Engineer: The target is dephospho-CoA kinase from Tissierellia: MQNRKIVITGEIASGKSTVSKFIRKCGYPVFDADFYAKKIMESPEISGEIFDKFGIYYGTKEFKADMFKNEELRDFVDRVVYKRLYTFFSNVNCGTVFFEIPLYFESIDAARKSKFIPDYVLYVAANKNIRHRRMRCVRKMTKREILEREKYFLDANYKEDMSDYVIKNCGSMNLLIKNTRKFLDEEIKKAY

The starting design is a 63-residue minibinder: QKRKSKIIELRALAQFIKEFGFDFEKTNSLLRRDLESLSDDEIDYFLNLFEDFLDDFFFRRRR

Predicted complex (target, then binder):
Amino acid sequence: MQNRKIVITGEIASGKSTVSKFIRKCGYPVFDADFYAKKIMESPEISGEIFDKFGIYYGTKEFKADMFKNEELRDFVDRVVYKRLYTFFSNVNCGTVFFEIPLYFESIDAARKSKFIPDYVLYVAANKNIRHRRMRCVRKMTKREILEREKYFLDANYKEDMSDYVIKNCGSMNLLIKNTRKFLDEEIKKAY
Amino acid sequence: QKRKSKIIELRALAQFIKEFGFDFEKTNSLLRRDLESLSDDEIDYFLNLFEDFLDDFFFRRRR
């Protein structure tokens, strides 16, 4: 079995999790970067370092508030957590494996430094207006919070251009799943 | 195929728990076993056990 690492990325509220869940149902292992990054931050070693440097614990209201206003905390978490995450992911070498990593392009220097080199990058794209509506209406984000979150993200068109394949989510779950199956058939299974 | 994928995820999850210092005694006993010999029910049991342990770990430390 040939080992391949495939990244699933995309904009906030683009439908990445739907794509990832379908890929897992098709029999591929899928590793969720948000899950593992959270558990790294909660680990005794990393939560201890955060407390030692900043006097706060991960997951508190104080931590969440400081992540948005404290550049030093944000830089520490991004540097330390992503290094450990990508080191862990780089050691998963068991056939074709998918990694759902929303901030892949924003953290690509950490990926390279940790020797996580994906063989393929899949980008899940959705209409900007639909994504922002989901952020306001479902996630209850203010317009200011959306703008603050997005100023740290790279341009979506740039990320699409740097990806190996783009799945467009036009709002239909059935079409999104059909396009994900097409991706698997054309790009993943063709080696056999 | 689906079974093989679950075994890959289970091994990685157990290794993650060990690497990051979560002191869970069942992790070492699982990693000593031949995971390919587990029944489908055992695989699901261990996946749920380890996921529940990690979810509860944060809650217990923050009480």

Where do they meet?

Analyst: The binder's first helix lies across target Pro29, Phe31, Tyr36, Ile40 and Phe88, with Arg24 and Arg84 alongside. Its third helix and nearby loops reach target Phe35, Lys39 and Glu42 through Pro44. All structures and outcomes here are model predictions, untested by experiment.

Engineer: Is binding preserved with F16Y, F57V and R62M together?

Analyst: No, predicted binding falls sharply. Binder Phe16 originally nestles among target Tyr36, Lys39, Ile40 and Phe88, Phe57 rests on target Pro44, and Arg62 has no lasting contact. An added hydroxyl may suit that largely nonpolar pocket poorly, but the variant has no reliable placement and no swap is isolated. The starting design remains the current lead.

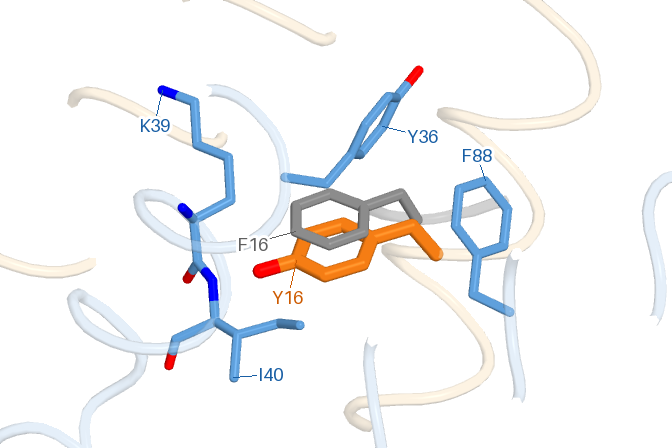
F16Y beside target Tyr36, Lys39, Ile40 and Phe88, with the old side chain gray, the new one orange and target residues blue. Dashes in these pictures mark polar contacts in a single prediction; only those that persist from model to model count as bonds in the text.

Engineer: Does R62G alone reduce binding?

Analyst: No, predicted binding holds. Neither arginine nor glycine engages the target consistently from this tail position, so the side chain seems dispensable here. The swap isn't carried forward.

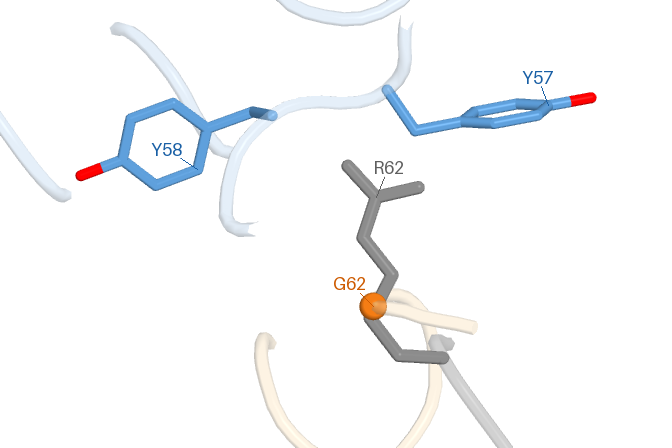
R62G with target Tyr57 and Tyr58.

Engineer: Do E9T, L13M and F20L strengthen the binder's hold?

Analyst: No, modelled binding gets much weaker. Binder Glu9 normally forms a salt bridge with target Arg24, lies against Pro29 and hydrogen-bonds to the Val30 backbone. Binder Leu13 meets target Tyr36, while Phe20 covers target Ile40 and Arg84. With all three altered, the model finds no convincing arrangement, and any could be responsible. The current lead stays.

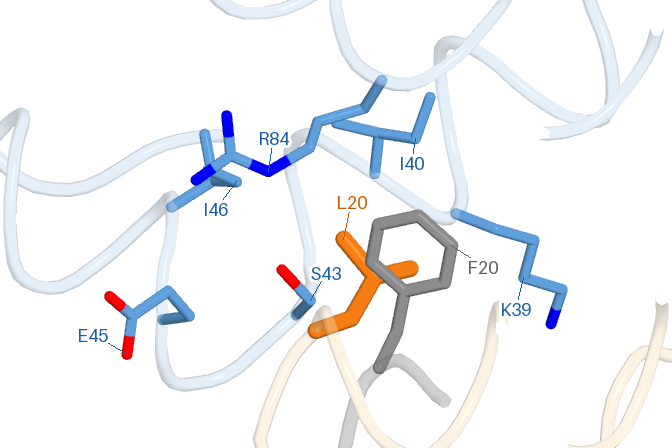
F20L with target residues including Ile40, Ser43 and Arg84.

Engineer: Say whether D55N raises binding.

Analyst: It does, in the prediction. On the third helix, binder Asp55's salt bridge to target Lys39 becomes a hydrogen bond from asparagine. A neutral amide may be cheaper to strip of water, or ease repulsion along this acidic helix. This becomes the current lead.

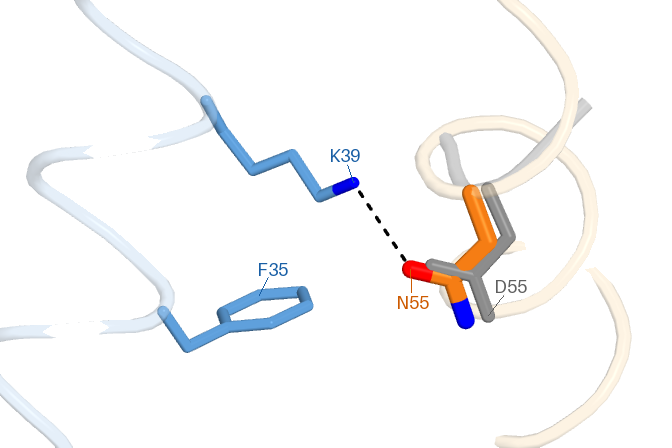
D55N beside target Phe35 and Lys39.

Engineer: Is the Q1G variant predicted to bind less well than the current lead?

Analyst: No, comparable binding is predicted. The binder's terminal glutamine leans on target Gly27, which glycine only grazes, while binder Lys2 picks up target Lys25. These edge contacts seem interchangeable, and Gln1 stays.

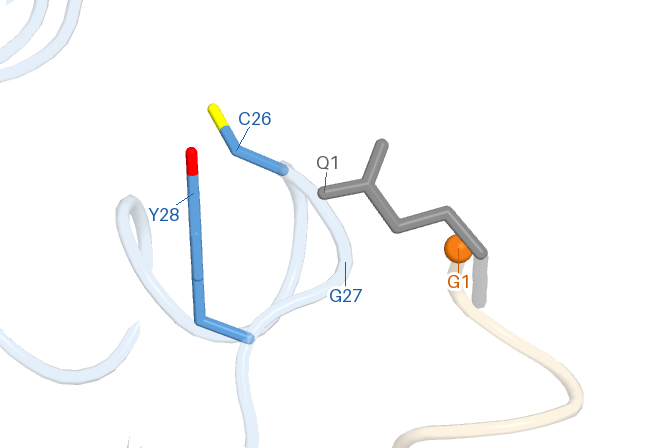
Q1G near target Cys26, Gly27 and Tyr28.

Engineer: In the model, do K2I, R3H and S5A tighten or loosen the complex?

Analyst: They tighten the modelled complex. Binder Lys2 hardly reaches target Gly27, whereas Ile2 lies against target Lys25. Position 3 has no persistent contact either way. Binder Ala5 still meets target Tyr28 and Pro29, but gives up serine's Gly27 contact and hydrogen bond to the Tyr28 backbone. Less positive charge near target Arg24 and Lys25 may help, as may alanine's preference for helices. The three share the credit and enter the current lead.

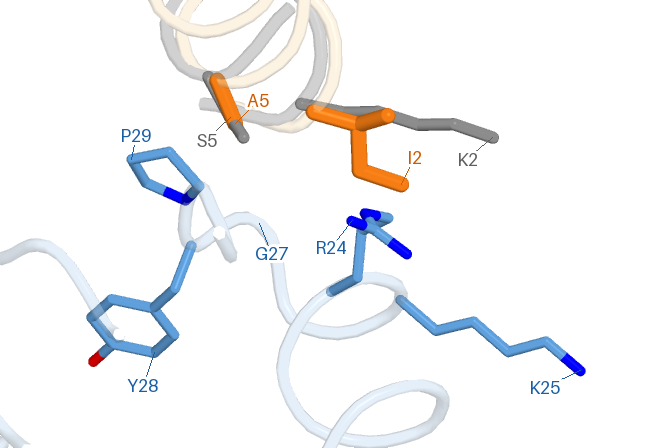
S5A and K2I with target Arg24, Lys25, Gly27, Tyr28 and Pro29.

Engineer: Is binding preserved with E9I, Q15M and E19N?

Analyst: No, it's greatly reduced in the prediction, with no dependable bound structure. Isoleucine cannot supply binder Glu9's salt bridge or side-chain hydrogen bond. Binder Gln15 and Glu19 only skim target Phe88, Glu19 also brushing Arg84, so position 9 is the likelier cause, though it isn't isolated. None is kept.

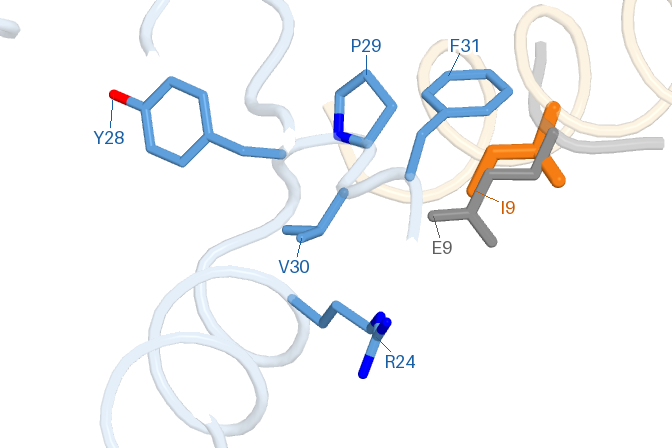
E9I with target Arg24, Pro29 and Val30.

Engineer: Do I2L, E9N and E19K reduce binding?

Analyst: Yes, predicted binding drops steeply, and the binder's placement is again uncertain. Leucine resembles the isoleucine lying on target Lys25, but Asn9 lacks glutamate's charge and reach toward target Arg24, and Lys19 puts positive charge near target Arg84. Either could hurt, and the current lead stands.

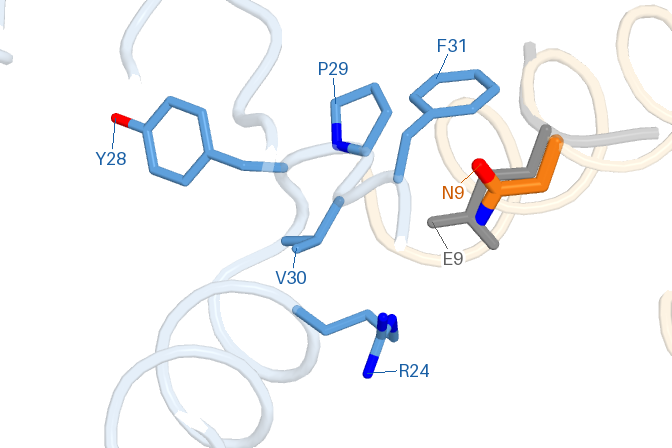
E9N with target Arg24, Pro29 and Val30.

Engineer: Do I43L, L47Y and F57P strengthen the hold?

Analyst: Yes, they strengthen modelled binding. Binder positions 43 and 47, on the third helix, have no stable target contact before or after, and Pro57 gives up phenylalanine's contact with target Pro44. Elsewhere, binder Glu51 gains target Phe35 and Arg60 forms a salt bridge with target Glu42, while Ile2 leaves target Lys25 and Phe58 leaves target Tyr58. Proline may redirect the tail, but the swaps' effects can't be separated. All three join the current lead.

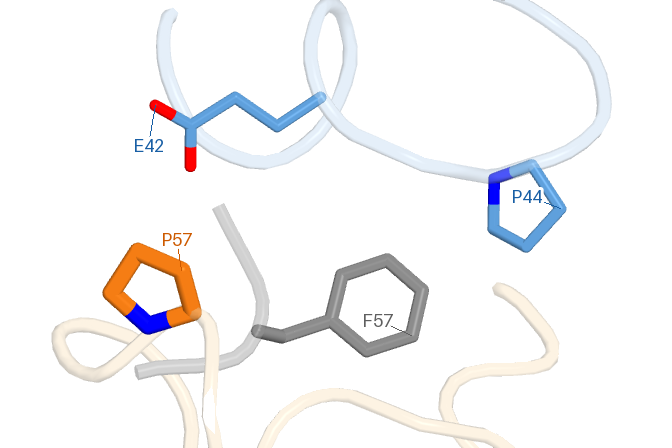
F57P near target Glu42 and Pro44.

Engineer: Say whether E19M raises binding.

Analyst: It doesn't; it lowers predicted binding. Methionine settles against target Phe88, which glutamate only brushes, and binder Ala12 reaches that ring too. However, binder Phe20 loses target Ser43 and Phe22 loses target Glu42. The new packing may pull the binder away from more useful contacts. Glu19 stays.

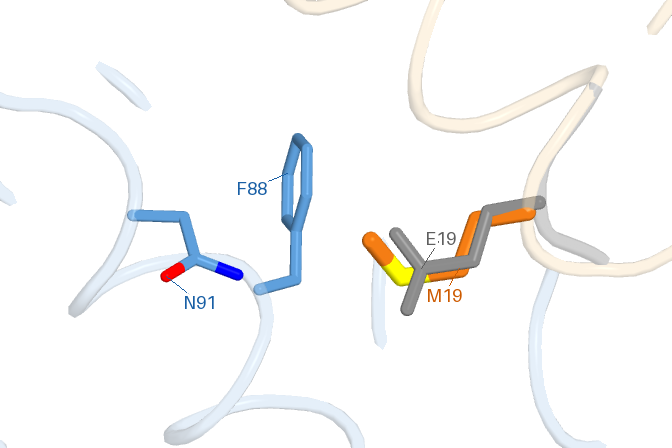
E19M beside target Phe88 and Asn91.

Engineer: Is the variant with I8Q, E19L and F22Y predicted to bind less well than the current lead?

Analyst: Yes, predicted binding is much weaker. Binder Ile8 fits against target Pro29, Phe31 and Cys94, and glutamine loses Phe31. Leu19, like glutamate, scarcely meets target Phe88. Binder Tyr22 adds hydrogen bonds to the backbones of target Lys39 and Ser43 but drops Glu42. Binder Phe20 loses target Ser43, while Ile2 and Ala5 gain edge contacts. A polar group in position 8's greasy patch is one plausible cost among several. The set is discarded.

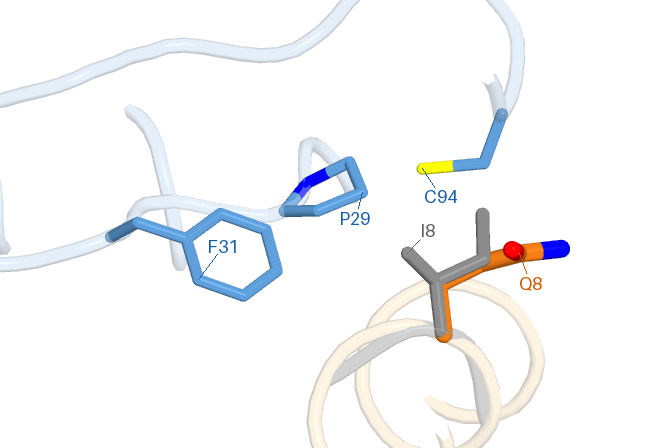
I8Q with target Pro29, Phe31 and Cys94.

Engineer: In the model, do A12L, F20L and R62A tighten or loosen the complex?

Analyst: They loosen the modelled complex greatly, leaving no trustworthy bound arrangement. Binder Ala12 sits against target Phe31, where leucine may be too bulky. Leu20 offers less surface than phenylalanine to target Ile40, Ser43 and Arg84, and Ala62 shortens a binder side chain that by now rests on target Pro44. Both steps containing F20L fare badly, but neither isolates it. The current lead is unchanged.

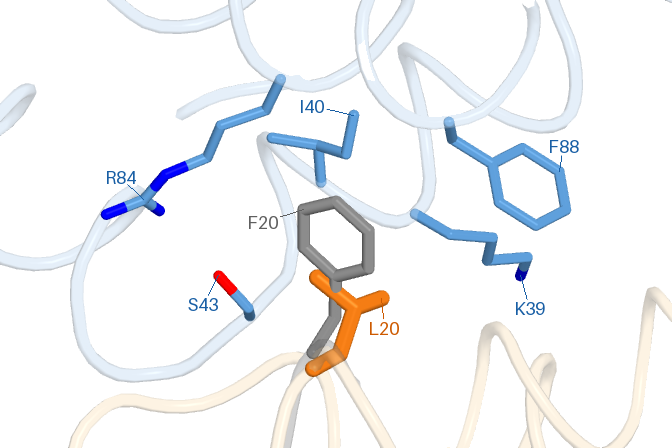
F20L with target residues including Ile40, Ser43 and Arg84.

Engineer: Is binding preserved with E51V?

Analyst: Preserved and improved, by prediction. Binder Glu51 lies against target Phe35, while valine makes only glancing contact, so packing doesn't explain the gain. Removing a charge beside an aromatic ring may lower the cost of shedding water. Val51 enters the current lead.

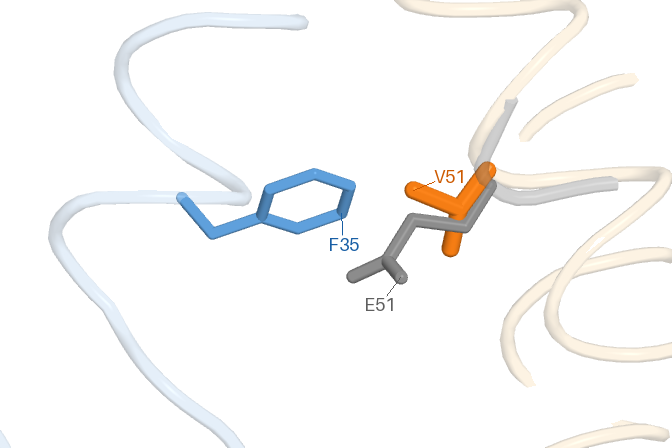
E51V beside target Phe35.

Engineer: Does E9D reduce binding?

Analyst: Yes, it reduces predicted binding. Aspartate keeps the charge but is one carbon shorter. It loses the salt bridge to target Arg24 and the hydrogen bond to the Val30 backbone, and just brushes Pro29, Val30 and Phe31. This step isolates position 9 and suggests that reach matters there. Glu9 stays.

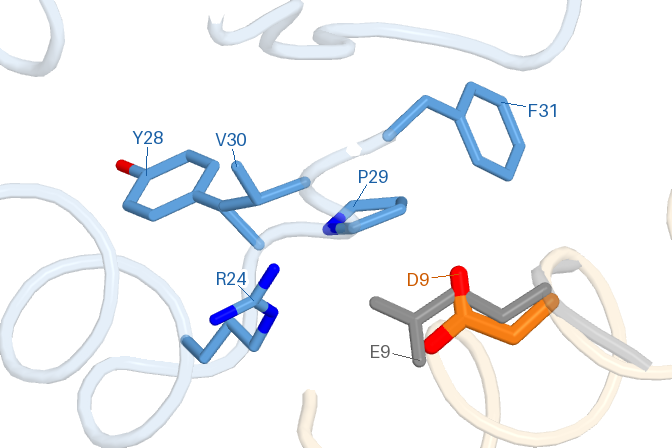
E9D with target Arg24, Pro29, Val30 and Phe31.

Engineer: Does F24R strengthen the hold?

Analyst: No, modelled binding gets much weaker. Binder position 24 lies in a loop and has no regular target contact with either side chain, though nearby Phe22 loses target Glu42. The contacts hardly explain so large a drop; binder Phe24 may support the fold that positions this loop. The swap is rejected.

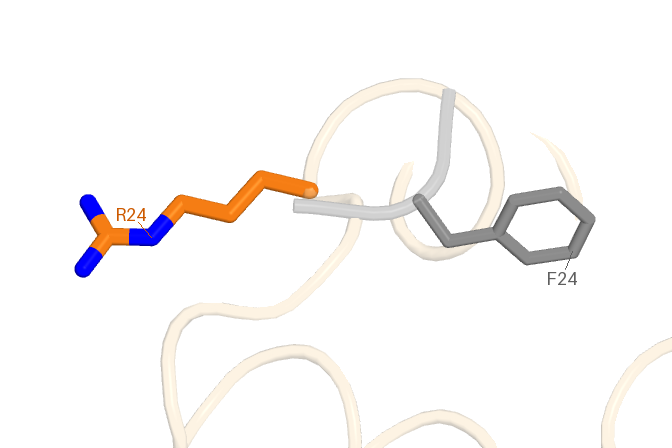
F24R, with the old binder laid onto the new pose and no target residue close enough to draw.

Engineer: Which design comes out best overall?

Analyst: The one carrying K2I, R3H, S5A, I43L, L47Y, E51V, D55N and F57P, predicted to bind far better than the start, with a confidently modelled interface: QIHKAKIIELRALAQFIKEFGFDFEKTNSLLRRDLESLSDDELDYFYNLFVDFLNDPFFRRRR

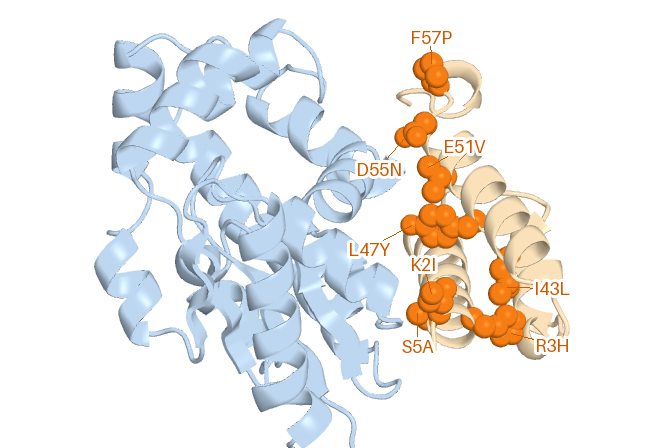
The final complex, with the target pale blue, the binder pale orange and side chains that differ from the start as orange spheres.

Engineer: What does this target want from a binder?

Analyst: The predictions favor glutamate at binder position 9, long enough to reach both target Arg24 and the Val30 backbone. Around it they favor a nonpolar helix face: small Ala5 and Ala12 against target Pro29 and Phe31 respectively, Ile8 between those two, Leu13 on target Tyr36, and aromatic Phe16 and Phe20 around target Ile40. Most of that face changes only in combination, so its individual preferences are less certain.

Further along, they favor binder Phe22 on target Glu42 and Ser43, Leu54 on target Phe35 and Lys39, neutral Val51 and Asn55 beside that same pair, and Arg60 paired with target Glu42. They argue against shortening Glu9, putting methionine at position 19 for extra packing, or replacing binder Phe24 with arginine, even though it sits away from the target.